# Fitting a nanobody to a Leptospira inositol monophosphatase family protein

The site considered here, on an inositol monophosphatase family protein from Leptospira, mixes acidic side chains with hydrophobic ones. A binder faces the problem of covering nonpolar surface without stripping water from charges it cannot satisfy.

Target sequence: MTDLSEILSVFKFASRSAGIEILKLFGKKSAFDLKDPMQVLTQADLDSHRVLEEILKKEFTGIPLVMEEQNNYEPLPRTFIVCDELDGTTLFSRGIKEFSVILAYVEDGSPEVGCIYFPALDTYLTSQIGFGTFIDDRKILLKKGGSLDRSVLSLEINNTFQDEDYRWIASASKSTLATRALAATGAGFLELLEGKTDLFMNLSGAKIWDFAAGVLALEEAGGIALDKTGKPLKWDKIRMSALLSRDQDLLKEVYRLKP

Starting nanobody (VHH): QLQLVESGGGLVQAGGSLRLSCTASGRTFNMGWFRQGPGKEREFVASINWLLGRTYYADSVKGRFTISRDNAKNTLYLQMNSLKSEDTAVYYCAKIALRPDPEDQFRAENAVVWGKGTRVTVSS

The predicted pose of the binder on its target:
Amino acid sequence: MTDLSEILSVFKFASRSAGIEILKLFGKKSAFDLKDPMQVLTQADLDSHRVLEEILKKEFTGIPLVMEEQNNYEPLPRTFIVCDELDGTTLFSRGIKEFSVILAYVEDGSPEVGCIYFPALDTYLTSQIGFGTFIDDRKILLKKGGSLDRSVLSLEINNTFQDEDYRWIASASKSTLATRALAATGAGFLELLEGKTDLFMNLSGAKIWDFAAGVLALEEAGGIALDKTGKPLKWDKIRMSALLSRDQDLLKEVYRLKP
Amino acid sequence: QLQLVESGGGLVQAGGSLRLSCTASGRTFNMGWFRQGPGKEREFVASINWLLGRTYYADSVKGRFTISRDNAKNTLYLQMNSLKSEDTAVYYCAKIALRPDPEDQFRAENAVVWGKGTRVTVSS
């Protein structure tokens, strides 16, 4: 059996190493840098990819890598490492600090180690199956209870949503206290695990490299994650839907609003 | 890119002691020692995880050999006590990678980077 704590140790080192390279490009602007923000973003992705690939290939052999910045083929292996080299690219390009590097280890179709590192915050959100979830050294246990009308909803919205998806999120937003759209999956998980939001929805186009670590972190902290049909998430495909909450009853209320 | 340089080999009498050193050019997590005796294949001796401090030993050396590290010097040590003629070998420092089956980590063909080796001769 591979030691999960050794995997997490490598993930923390790798994600921080990539984060250092990303930070070299974050906020390094002249008055004219706005002319070419896509080149800076592209270079940050490439530098992160290079560092992650070098470390992961050196520290792991016989375990496939599934990386956002490479070609990946389905069906996914039963056991693999998945990473998102830079999550929250919109945040990065706009000088907003909550971008992240995301790593997960999947064994037999289940995430078992997760690491989300926020370079500009110098903060880790980590988890190991059976050992709980941590923000840096603080163990996270999610509070239960409350009502939907006092809840804060976090959303990811993209151009793959159908009309009924928009109707669902409109009903959910109307039924909650407030809605946040962060344009960053890692940031969404951080706020959820910090208890700043109560629900997190992505009804179409969620990707495995964005969600595997965060969903493990949510579940190990006592939360719940389901797809748009109310079934457990599957980790053998790249694309998914995800409805997440600290509390099962809050999530059931969201499903009752489905058109 | 990772380079490993061993030192400390030599001639020693049975029952004696030697300390081997391996300096790595960069930080890495799992490293170890292998050895190749006359007419034999390379075999695992000992390994250490630098971050977690976990050590593993081949049965033939348990209780006699101790692996340790000095993170400030980026150096791996093998303290060899109560040496036997069977310990005569070229000793190699190696980088060990994590693998799906942990037992595969101790096979020489799965080592990622090798040093050039240092000879240990145990005379009777």

All structures and binding effects here come from computation, and none is an experimental observation. Each design alters the template, meaning the best sequence so far. Changes always refer to the binder, and numbering runs sequentially along each chain rather than following an antibody scheme.

## Design 1: N30W + L98A

Carrying N30W + L98A, the nanobody is predicted to bind more weakly than the starting template. Position 30 trades a small amide for a large aromatic ring, while 98 loses hydrophobic bulk. Neither sequence docks reliably, so contacts cannot explain the difference.

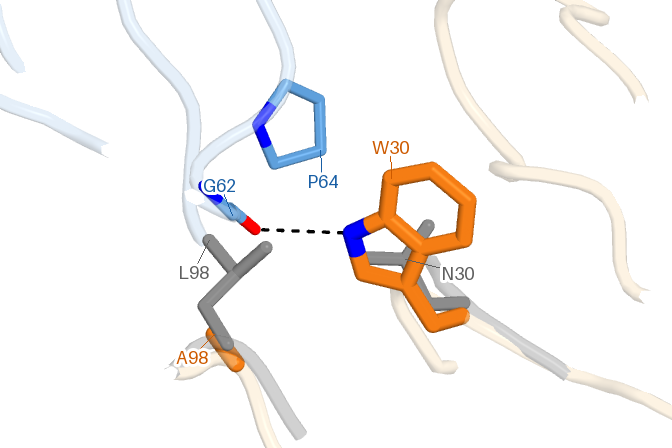
L98A and N30W near target G62 and P64, with old side chains gray, new ones orange and target residues blue. These views use one predicted model apiece and draw its polar contacts as dashes; only those that persist from model to model count as bonds in the text.

## Design 2: K95N + R99D

Relative to the template, K95N + R99D seems to disfavor complex formation in the model. Removing two positive charges and adding a negative one may suit an acidic surface poorly, but there is no dependable structure to support that inference.

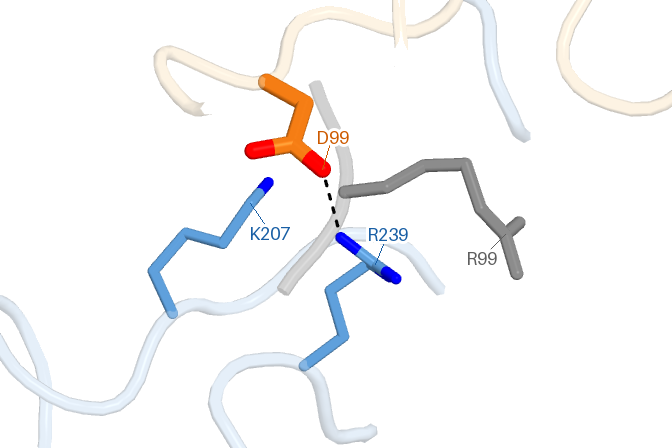
R99D with target K207 and R239.

## Design 3: T28R + F29Y

Prediction places T28R + F29Y below the template. The first binding loop gains a long cation and a ring hydroxyl. Its placement remains uncertain, leaving the decline unexplained, and the starting sequence stays the template.

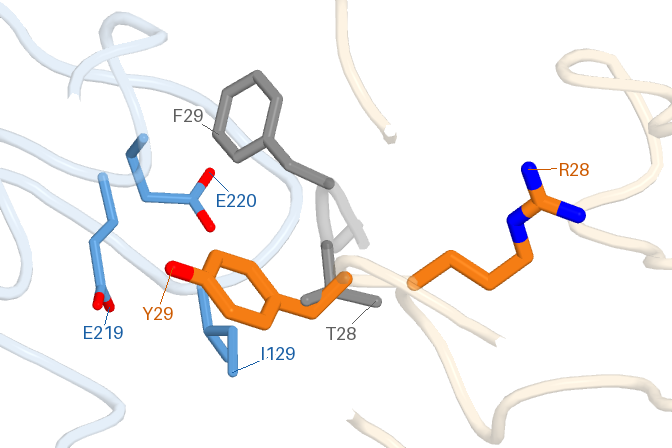
T28R and F29Y with target I129, E219 and E220.

## Design 4: P100R + V112D

The bottom line on P100R + V112D is greatly improved predicted binding. A defined complex now appears. Binder R100 lies against Y105 and E107 on the target's strands and forms a salt bridge with target E112. Binder D112 rests against target loop residue T61 and hydrogen-bonds to it.

Arginine offers reach and charge that proline lacks, and aspartate accepts a hydrogen bond where the valine side chain cannot. Either change or both may be responsible, and both enter the template.

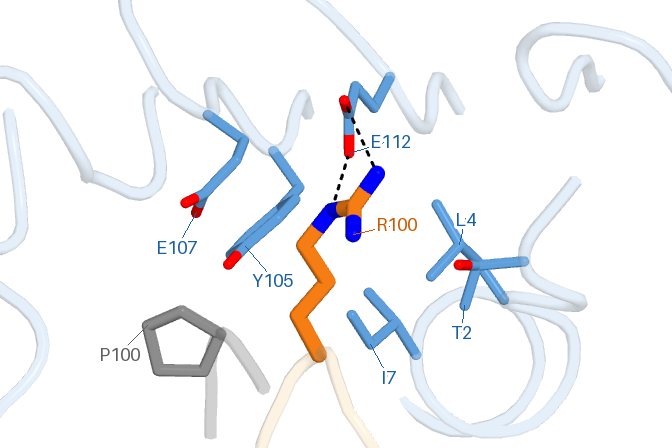
P100R with target Y105, E107 and E112.

## Design 5: R100F + Q105R

The computed affinity of R100F + Q105R comes out far behind the template's. Binder Q105 only grazes target E6, whereas R100 pairs with target E112. Phenylalanine cannot supply that salt bridge, which may be why the variant has no reliable placement.

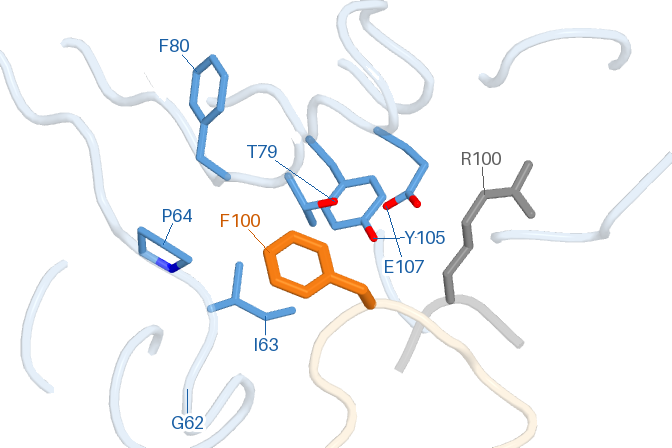
R100F with target I63, Y105 and E107.

## Design 6: L52Y + Y56N

With L52Y + Y56N, the nanobody is expected to be a much weaker binder than the template. Binder L52 fits against S5, E6 and S9 of a target helix, and binder Y56 hydrogen-bonds to that same E6. The variant no longer docks convincingly: tyrosine may crowd the helix, and asparagine may fall short of the glutamate.

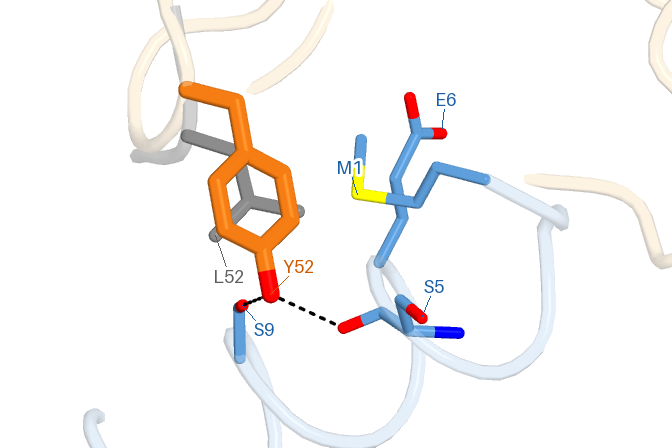
L52Y with target S5, E6 and S9.

## Design 7: R100I + R107K + A111V

Against the template, R100I + R107K + A111V is predicted to strongly disfavor association. Binder R107 and A111 have no lasting target contacts, so suspicion for the loss of a defined complex falls on position 100. Isoleucine keeps hydrocarbon surface there but offers target E112 no countercharge.

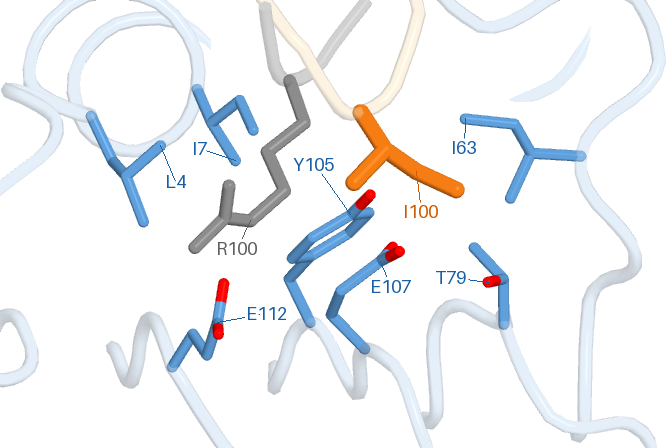
R100I with target Y105, E107 and E112.

## Design 8: F29H + L98K

Modelling puts F29H + L98K far below the template. Binder F29 contacts target F13 and E59, while binder L98 nestles among target E6, I7, V10 and F60. Both also make backbone hydrogen bonds with E59. More polar side chains probably suit this largely hydrophobic patch poorly, though the variant's own contacts are unresolved.

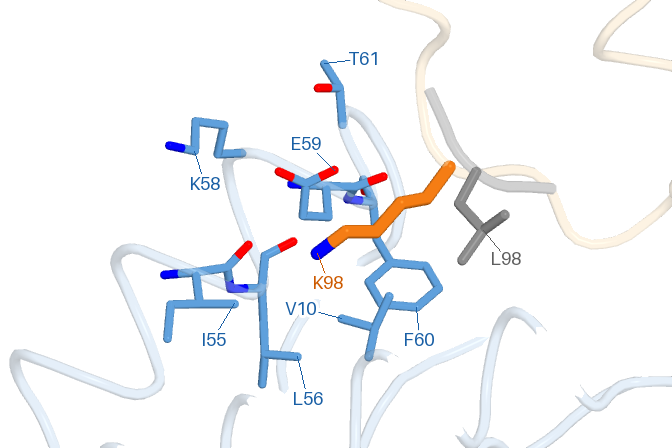
L98K with target V10, E59 and F60.

## Design 9: W50L + Q105R + R107K

For W50L + Q105R + R107K, the prediction is improved binding. Where Q105 merely brushes target E6, binder R105 makes a salt bridge to it, and binder P102 gains a contact with target T2. Positions 50 and 107 have no persistent target partner before or after.

The new charge pair is the likeliest explanation, although no design isolates it. Q105R also appears in design 5, which points to R100F as the liability there. All three changes join the template.

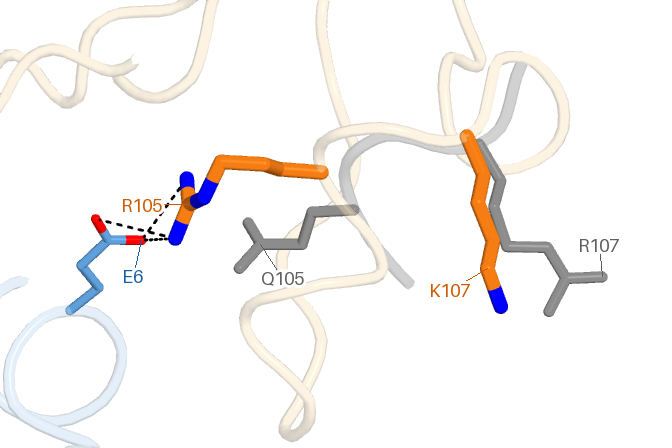
Q105R and R107K with target E6.

## Design 10: F29I + L52I

In predicted affinity, F29I + L52I falls far behind the template. Binder I29 keeps phenylalanine's contacts with target F13 and E59 and adds V10. Binder I52 only skims target E6 and S9, where leucine sits against both and S5. Elsewhere, binder R54 gains a hydrogen bond to target S5, and binder Y56 settles against target E6 as L98 loses touch with it.

Isoleucine branches close to the backbone and may fit the helix less well, but these mixed shifts do not fully explain so large a drop.

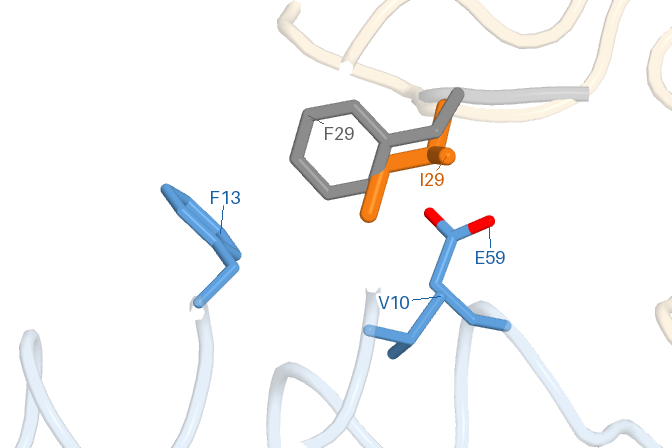
F29I with target V10, F13 and E59.

## Design 11: F29P + R100A + R105E

Carrying F29P + R100A + R105E, the nanobody is modelled as a far weaker binder than the template. Proline removes the ring that meets target F13, alanine cannot pair with target E112, and glutamate would face target E6 with a like charge. Any of these could explain why no clear complex emerges.

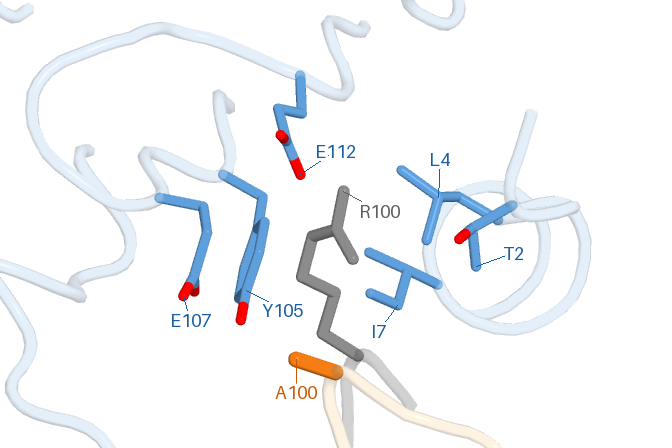
R100A with target Y105, E107 and E112.

## Design 12: R99Y + R105Y

Relative to the template, R99Y + R105Y appears in the model to hinder complex formation severely. Binder R99 hydrogen-bonds to the backbone of target T61, and R105 pairs with target E6. Tyrosine can donate a hydrogen bond but lacks arginine's charge and flexibility, a plausible reason that docking becomes uncertain.

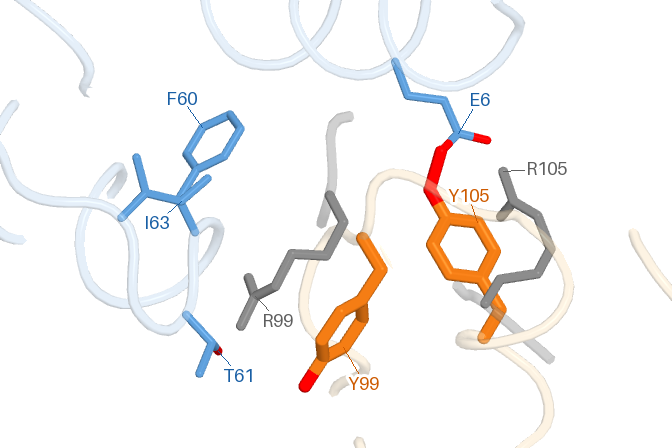
R99Y and R105Y with target E6, F60, T61 and I63.

## Design 13: T28D + F29L

The calculation ranks T28D + F29L far below the template. Binder T28 hydrogen-bonds to target E59, which aspartate would probably repel. Leucine keeps position 29 hydrophobic but gives up the aromatic contact with target F13. The variant has no trustworthy placement, and the two effects cannot be separated.

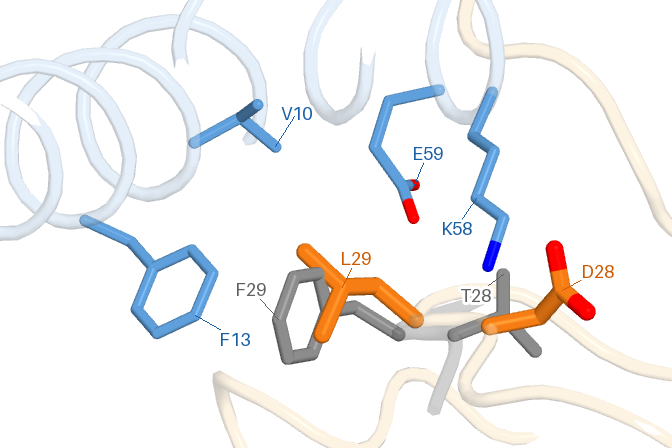
T28D and F29L with target V10, F13, K58 and E59.

## Design 14: F29L + R100G

The verdict on F29L + R100G is much poorer predicted binding. The ring beside target F13 again disappears, and glycine leaves no side chain for target Y105, E107 and E112. Weakening two parts of the interface at once may be why the binder finds no settled position.

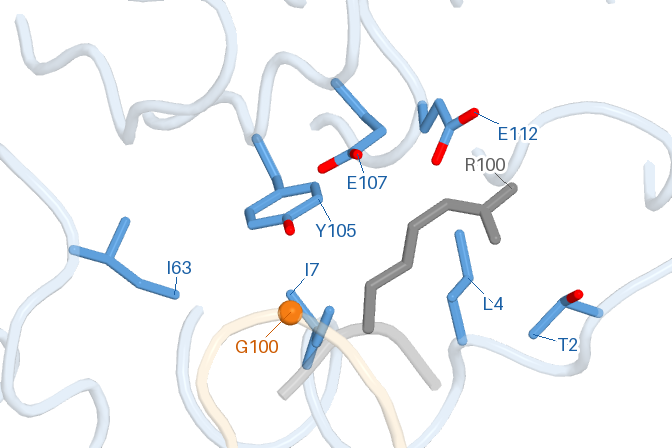
R100G with target Y105, E107 and E112.

## Design 15: F29S + P102L

Set against the template, the expected affinity of F29S + P102L comes out far behind. Serine is probably too small and polar to cover target F13. Replacing binder P102, which rests on target T2, may also loosen the loop bearing R100 and R105. No reliable complex is available to check either idea.

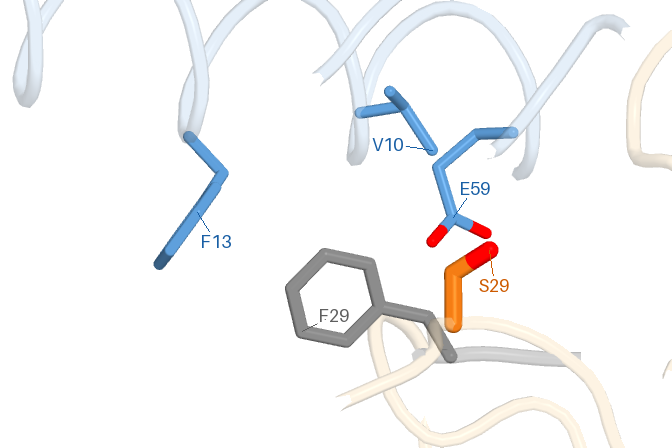
F29S with target V10, F13 and E59.

## Design 16: L51Y + Y56H

With L51Y + Y56H, the nanobody is predicted to bind far more weakly than the template. Binder L51 fits against target S9, V10 and F13, where tyrosine may be too bulky. The shorter histidine at 56 may miss the hydrogen bond to target E6. Both are inferences, since the variant's placement is uncertain.

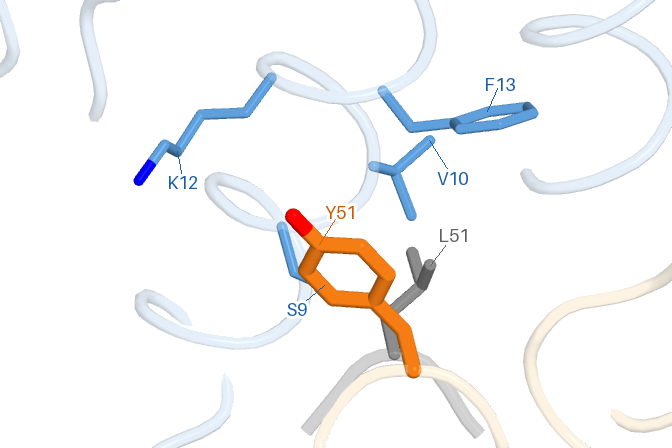
L51Y with target S9, V10, K12 and F13.

## The resulting nanobody

Design 9 is the best overall, carrying W50L + P100R + Q105R + R107K + V112D. It is predicted to bind far better than the start, with a confidently modelled interface.

Final sequence: QLQLVESGGGLVQAGGSLRLSCTASGRTFNMGWFRQGPGKEREFVASINLLLGRTYYADSVKGRFTISRDNAKNTLYLQMNSLKSEDTAVYYCAKIALRRDPEDRFKAENADVWGKGTRVTVSS

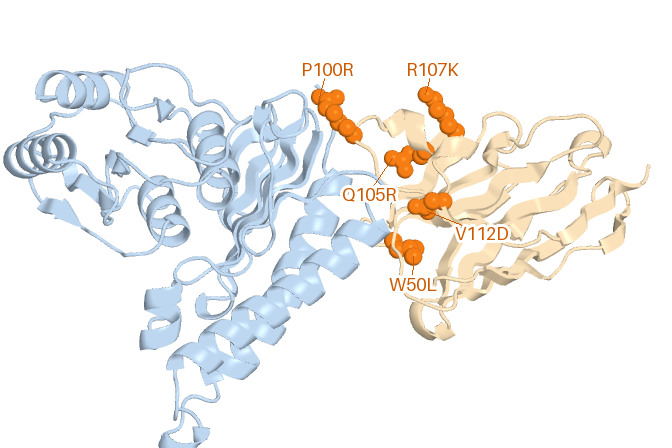
The final complex, with the target pale blue, the binder pale orange and side chains that differ from the start as orange spheres.

## What this target wants

The predictions favor a hydrophobic center with polar partners for the surrounding acids. Every design combines changes, so preferences at single positions remain inferences.

In the center, they favor binder F29 against target F13, L51 and L52 along the helix bearing target S9, and L98 against target I7 and F60. Around it, they favor arginine at binder 100 and 105, pairing with target E112 and E6, and hydroxyl groups at binder T28 and Y56 for target E59 and E6. Binder K95, R99 and D112 hydrogen-bond to target T61. Binder R54 pairs with target D3, though that position is untested.

The changes to avoid, on these predictions, are removing the charge at 100, placing acids at 28 or 105, replacing the phenylalanine at 29, putting a charge at 98, shortening Y56, and enlarging or reshaping the leucines at 51 and 52. Even conservative hydrophobic swaps, made together at 29 and 52, fare badly in the model.